Side-chain changes in a minibinder against HPr

The target is the phosphocarrier protein HPr from Desulfovibrionales, a member of a family that relays phosphoryl groups in bacterial phosphotransferase systems.

Target sequence: MTFDNQTPGAESGKTESRQVVVANEHGLHARPAGKLAQKAQAFQADILIVHDEQVVDAKSILDVLTLAAGPGEVLEIRATGSDAAEAADVLEALFKNNFEE

Starting binder, 88 residues: MSERELIKRGLRIFRNKFKENPNDPERAVAEFKEELVRDGFSLSERFRIAYSIHMSLKEIVEEVGDEETKGFARFLKGLVDELERELQ

Here is the predicted structure of the unmutated complex.
Amino acid sequence: MTFDNQTPGAESGKTESRQVVVANEHGLHARPAGKLAQKAQAFQADILIVHDEQVVDAKSILDVLTLAAGPGEVLEIRATGSDAAEAADVLEALFKNNFEE
Amino acid sequence: MSERELIKRGLRIFRNKFKENPNDPERAVAEFKEELVRDGFSLSERFRIAYSIHMSLKEIVEEVGDEETKGFARFLKGLVDELERELQ
């Protein structure tokens, strides 16, 4: 099945969306916020984190911190760009491994 | 309103001020202080907001060493100290 009305094999600039859970005990405090931002900065994609109508830039430590996301809360990662799928995969994995905490 | 919601509202205001003044943390914190008053937060609420945010920025500076954050943490500590004195 192909989407030939779309660029075959890739839809550069398309938005990838993933739901993730803040599972680490202390939430998105300084250390996990730093790790998230550092990982996000490795990608060309625009990466947003969405929670409670708040939309923040995943590449900014201060912006990520302002989410104030606590344990058990659900966030959405929205990545747009040529490497959006890879960015989303990496960030999702970071949440799943509790930021190595 | 819960403590968590109070802090989240304060963080949203703080975010706006640092994004408007990314290279001027003194101005960002001054404008943050003014906006808390304009939005009707009580002295106690303003202290709790500023204290919580300062503690988070202090942790970022100590754990990550982020240079951008150092300026904001310094001036926000000043605001915390000011509000604490007014409460006493």

The site is mostly helical. One stretch of the target presents A30, R31, G34, K35, A37, Q38 and Q41. Another presents the hydrophobic I61, L62 and L65 beside D63 and T66, with Q54 on a nearby strand and A68 in a loop. All structures and binding outcomes here come from computer models, not measurements. Every change is made in the binder, and each mutant is compared with the running best, initially the starting design.

1. Binder E59, in helix 3, rests against target A30. May I ask whether E59→H loosens the binder's hold? Prediction: no, the hold is about the same. Histidine keeps the A30 contact, which apparently needs no negative charge, while binder I60 loses target L65. E59 stays.

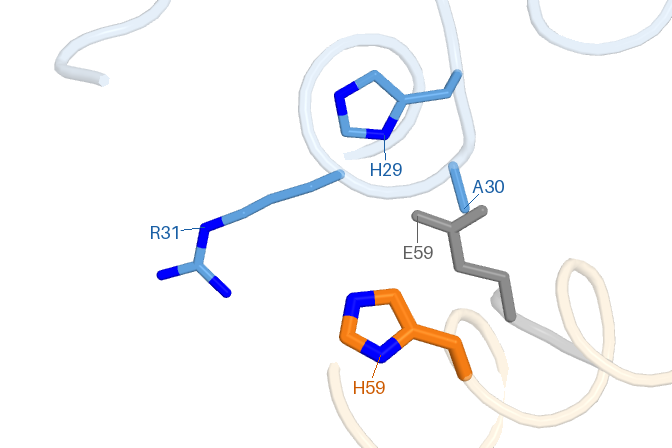
E59→H beside target H29, A30 and R31, with the old side chain gray, the new one orange and target residues blue. Only one of the repeated predictions is pictured each time, with dashes for its possible hydrogen bonds; the text follows the consensus of the predictions, so the two can differ.

2. In helix 1, binder R15 forms a salt bridge with target D63, hydrogen-bonds to the V55 backbone and touches T66, while binder F18 meets target L62 and D63. Would R15→P + F18→I make the binder better? Prediction: probably not; it looks worse. Of those contacts, only T66 and L62 remain. Lost polar bonds and a proline within a helix are plausible causes, though neither change is tested alone. Both are dropped.

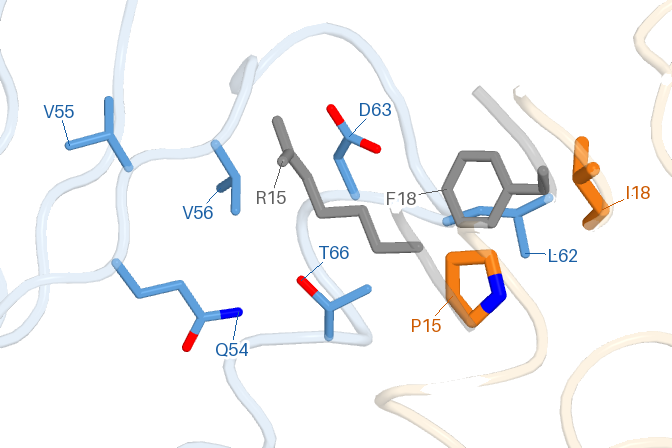
R15→P + F18→I with target Q54, V55, V56, L62, D63 and T66.

3. Binder I60, in helix 3, nestles among target A30, I61 and L65. How does I60→M affect the thermodynamic favourability of binding? Prediction: it is essentially unaffected. Methionine reaches the same residues, suggesting that a flexible hydrophobic chain can stand in for a branched one. I60 stays.

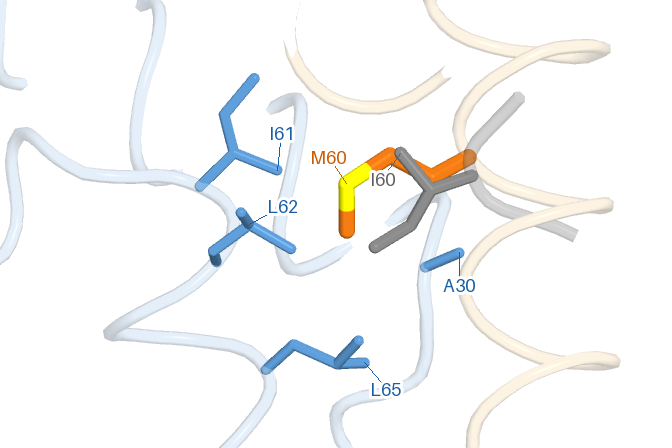
I60→M with target A30, I61, L62 and L65.

4. Binder K19 pairs with target D63, and binder E68, in helix 4, touches target L62. Say we engineer in K19→T + E68→R: gain, loss, or no real change in binding? Prediction: no real change. Neither new residue holds a steady contact, and binder I60 loses target L65, so the old contacts seem dispensable. Neither change is kept.

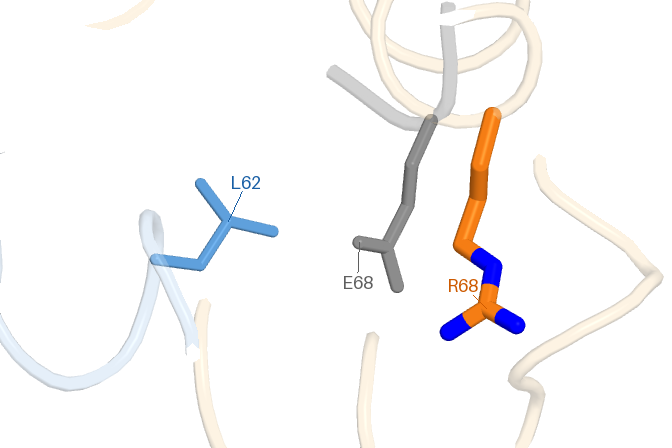
E68→R near target L62.

5. Binder S56, in helix 3, grazes target L65, and binder D66, in a loop, lies against target I61. How would you characterise the outcome of S56→Q + D66→F? Prediction: improved binding. Q56 meets target A30, and F66 spreads across target A37, Q38, Q41 and I61. The pose shifts: binder L11, R12 and F14 gain target L65, T66 and L62 respectively, while binder I60 loses L65. A ring plausibly suits this partly hydrophobic surface better than a carboxylate, but the credit belongs to the pair. This mutant becomes the running best.

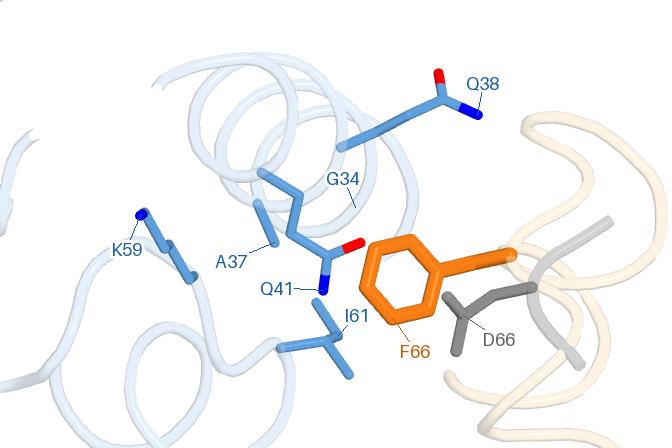
D66→F with target G34, A37, Q38, Q41, K59 and I61, the old binder overlaid on the new pose.

6. Binder F66 now covers target A37, Q38, Q41 and I61. If you don't mind my asking, does F66→P reduce the hold on the target? Prediction: yes, the hold is reduced. Proline finds no lasting contact. Binder R12 and V64 also lose target T66 and R31 respectively, although binder I60 regains target L65. The ring looks like an anchor, though proline may also distort the loop. F66 stays.

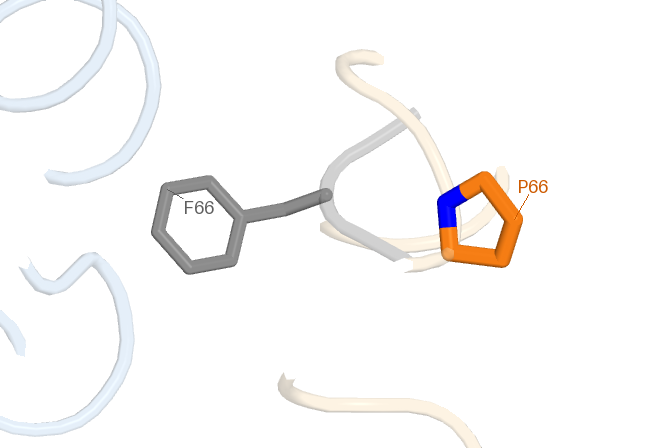
F66→P, with the old binder overlaid on the new pose.

7. Binder E63, in helix 3, lies along target R31 and forms a salt bridge with it. Would E63→D improve the binder? Prediction: probably not; it looks unchanged. The shorter aspartate only brushes R31, so the bridge seems to add little, as is common for charge pairs exposed to water. E63 stays.

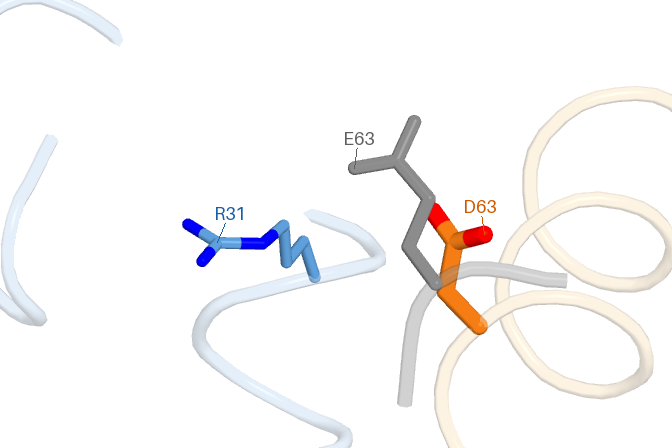
E63→D beside target R31.

8. Binder I60 currently contacts target A30 and I61. What does I60→Y do to the favourability of binding? Prediction: it goes down. Tyrosine keeps both contacts and adds target G34, but binder V64 loses target R31, G34 and its backbone hydrogen bond to Q38. Since methionine is tolerated here, the likely trouble is a bulky, rigid ring displacing its neighbour. I60 stays.

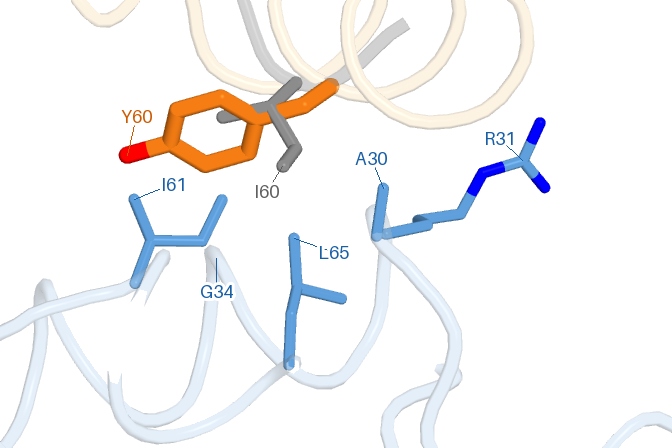
I60→Y with target A30, R31, G34, I61 and L65.

9. Binder F18, in helix 1, leans on target L62. Suppose we introduce F18→A: gain, loss, or no real change? Prediction: gain. Alanine scarcely reaches L62, so the contacts do not explain the result. One possibility is that the ring crowds the interface in this pose. A18 joins the running best.

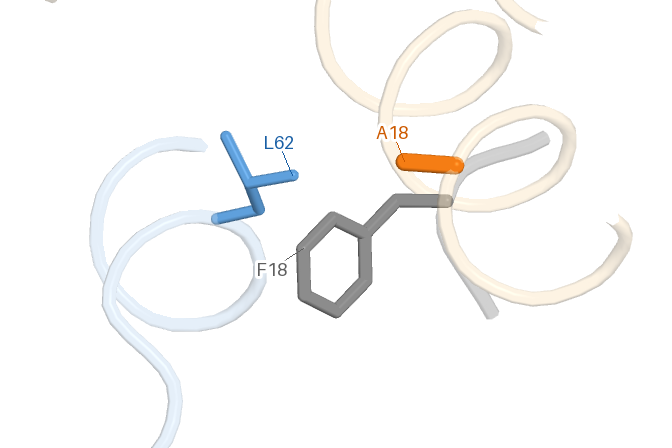
F18→A beside target L62.

10. Binder R12, also in helix 1, touches target T66. What is the binding outcome of R12→I? Prediction: improved binding. Isoleucine still contacts T66, while binder K8 ceases to. No added contact accounts for this, but a compact hydrophobic chain may suit threonine's methyl group better than a long, charged one. I12 is carried forward.

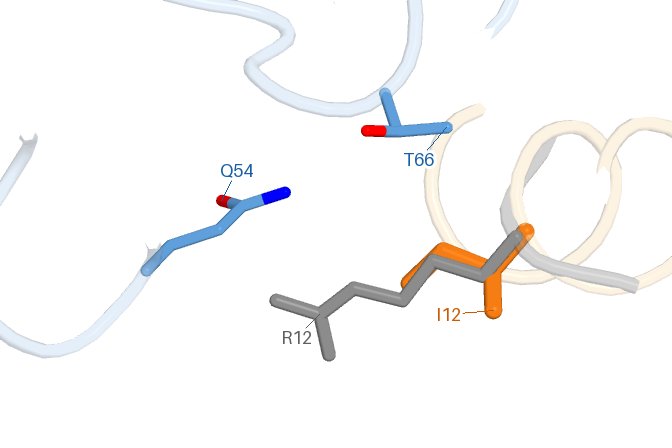
R12→I with target Q54 and T66.

11. Binder T69, in helix 4, only skims target I61. May I ask whether T69→L weakens the hold? Prediction: no, the hold becomes firmer. Leucine settles against target I61 and L62, probably covering them better than a short, polar residue can. Binder E63 gains contact with target R31, and binder F66 trades target Q41 for G34. L69 joins the running best.

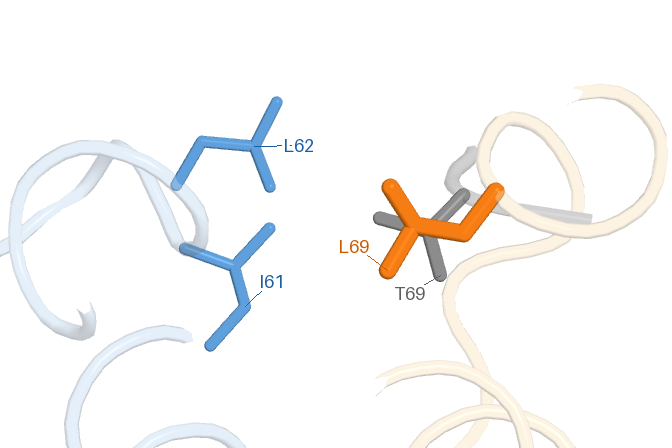
T69→L with target I61 and L62.

12. Binder L57, in helix 3, is just within reach of target L62 and L65. Would L57→F make a better binder? Prediction: probably not; it looks unchanged. The ring engages both leucines, but binder F14 and L69 lose target L62, so the gains and losses may cancel. L57 stays.

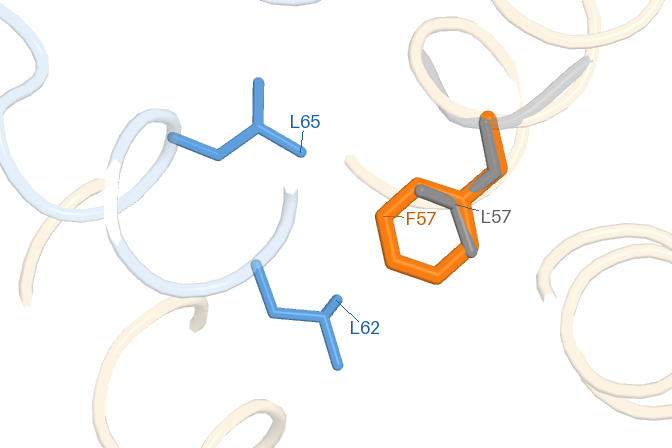
L57→F with target L62 and L65.

13. Binder K19, in helix 1, still makes its salt bridge to target D63. How is the favourability of binding affected by K19→M? Prediction: it hardly moves. Methionine gives up the bridge and merely brushes target S60. As in mutant 4, this charge pair appears optional. K19 stays.

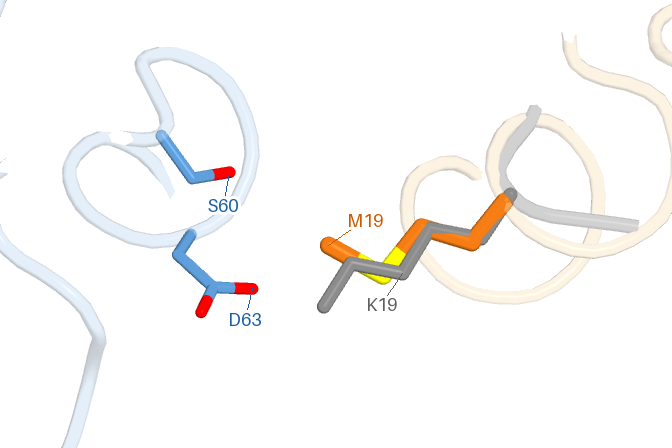
K19→M with target S60 and D63.

14. Binder K8, in helix 1, hydrogen-bonds to target Q54 and touches A68, while binder E63 rests on target R31. Say we build K8→S + E63→D: gain, loss, or no real change? Prediction: loss. Serine bonds instead to the backbone of target T66, aspartate keeps R31, and binder R4 gains a salt bridge to target E73. Because E63→D alone is neutral in an earlier design, suspicion falls on losing lysine's long reach. Neither change is kept.

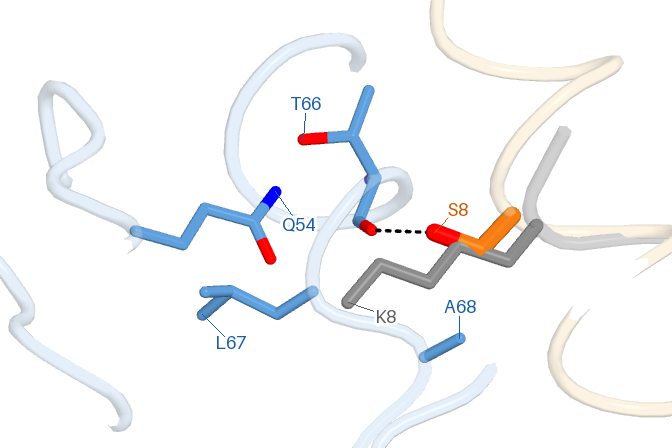
K8→S with target Q54, T66, L67 and A68.

15. Binder Q56 touches target A30 and hydrogen-bonds to its backbone, while binder I60 contacts target A30, I61 and L65. How would you describe the outcome of Q56→I + I60→V? Prediction: unchanged binding. I56 meets A30 and L65 without the hydrogen bond, V60 keeps A30 and I61, and binder E59 loses target R31. One position may be taking over L65 from the other. The running best stands.

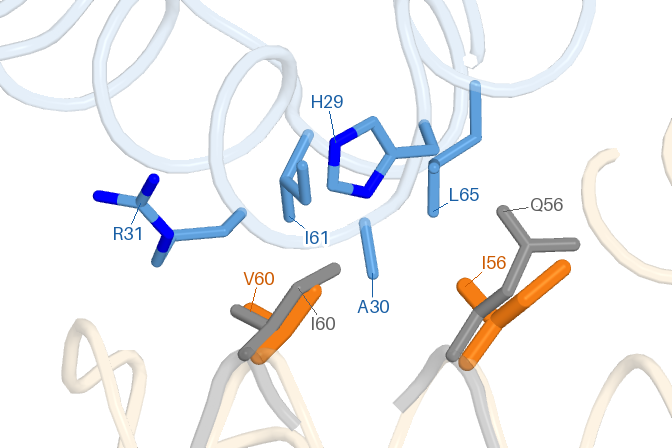
Q56→I + I60→V with target H29, A30, R31, I61 and L65.

16. Binder L69 sits against target I61 and L62. Forgive the question, but does L69→N lessen the hold? Prediction: yes, the hold is reduced. Asparagine makes only glancing contact with either, and binder E63 loses target R31. Together with threonine's showing, this suggests that the spot needs a hydrophobic side chain. L69 stays.

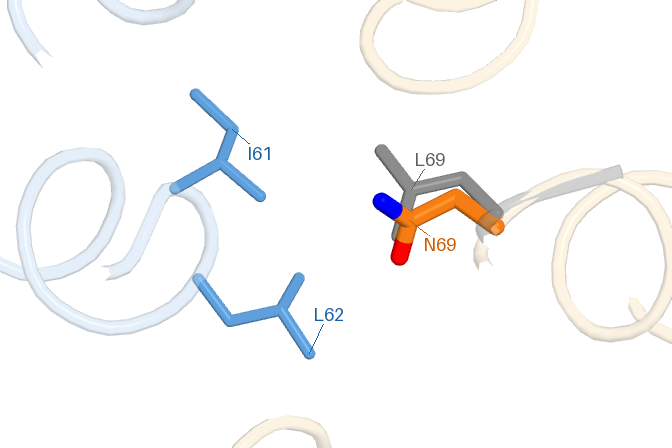
L69→N with target I61 and L62.

17. Binder F72, in helix 4, has no consistent contact with the target at this stage. Would F72→L make the binder better? Prediction: probably not; it looks much the same. Leucine just grazes target L62, as might be expected at the edge of an interface. F72 stays.

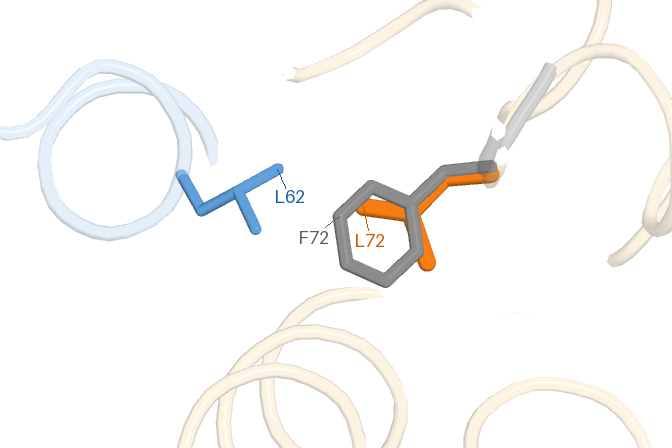
F72→L near target L62.

18. Binder A18 scarcely reaches target L62. How does the favourability of binding respond to A18→V? Prediction: it is about the same. Valine makes fuller contact with L62, but binder L69 loses target I61 and L62, perhaps an even trade. A18 stays.

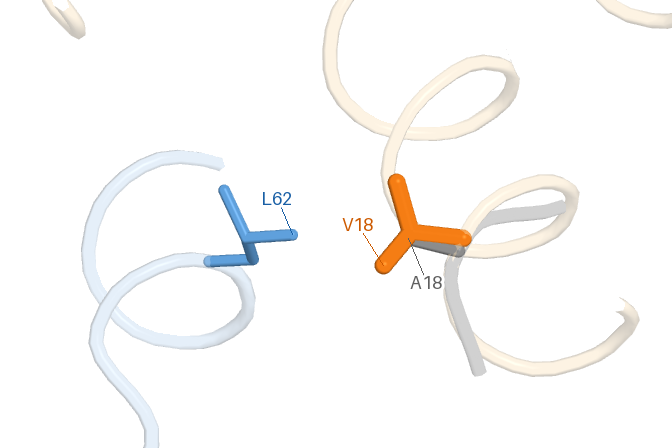
A18→V beside target L62.

19. Binder Q56 lies against target A30 and hydrogen-bonds to its backbone. Suppose we put in Q56→M: gain, loss, or no real change? Prediction: no real change. Methionine keeps the contact without the bond, and binder R4 gains a salt bridge to target E73. As in mutant 15, the hydrogen bond seems replaceable. Q56 stays.

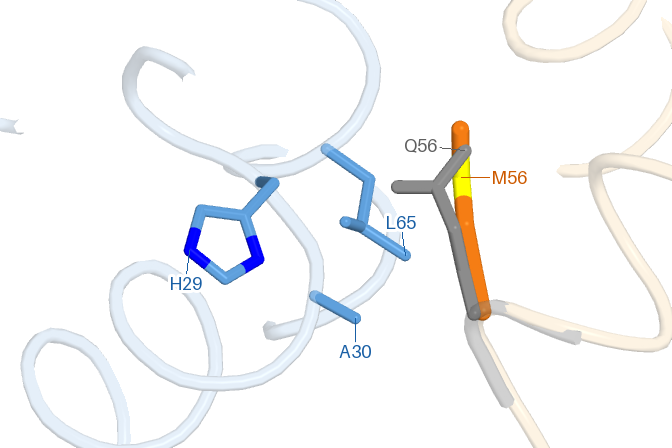
Q56→M with target H29, A30 and L65.

The best design overall is mutant 11, which carries R12→I + F18→A + S56→Q + D66→F + T69→L. It is predicted to be far better than the start, and its interface is modelled with confidence.

Final sequence: MSERELIKRGLIIFRNKAKENPNDPERAVAEFKEELVRDGFSLSERFRIAYSIHMQLKEIVEEVGFEELKGFARFLKGLVDELERELQ

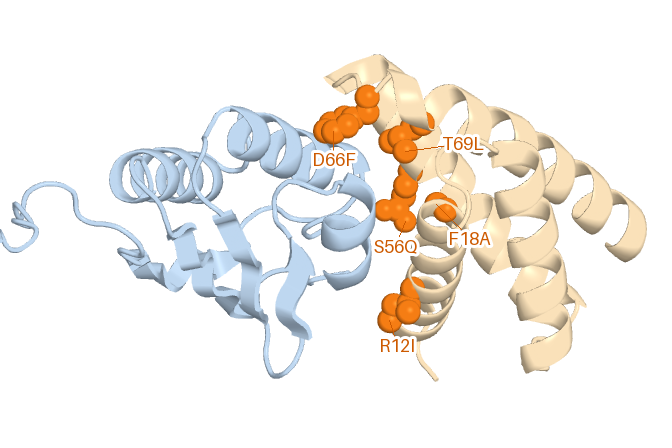
The final complex, with the target pale blue, the binder pale orange and side chains that differ from the start as orange spheres.

So what does this target want? The predictions favour hydrophobic cover for target I61, L62 and L65. On the binder, that means phenylalanine at 66, which also reaches target G34, A37 and Q38, leucine at 69, and a non-aromatic hydrophobic residue at 60 that leaves room for V64. Binder L11 and F14 add to this cover, though neither is varied.

Along binder helix 1, the predictions favour isoleucine over arginine at 12 and a small residue, alanine or valine, at 18. They also support keeping binder K8 for target Q54 and binder R15 for target D63, although that evidence comes from paired changes. Binder positions 19, 56, 57, 59, 63 and 72 each tolerate at least one alternative.

The choices to avoid in the binder are proline at 66 and probably at 15, tyrosine at 60, phenylalanine at 18, and short polar residues at 69 and probably at 8. Check the neighbours too, since in these models a larger side chain can win its new contact at another residue's expense.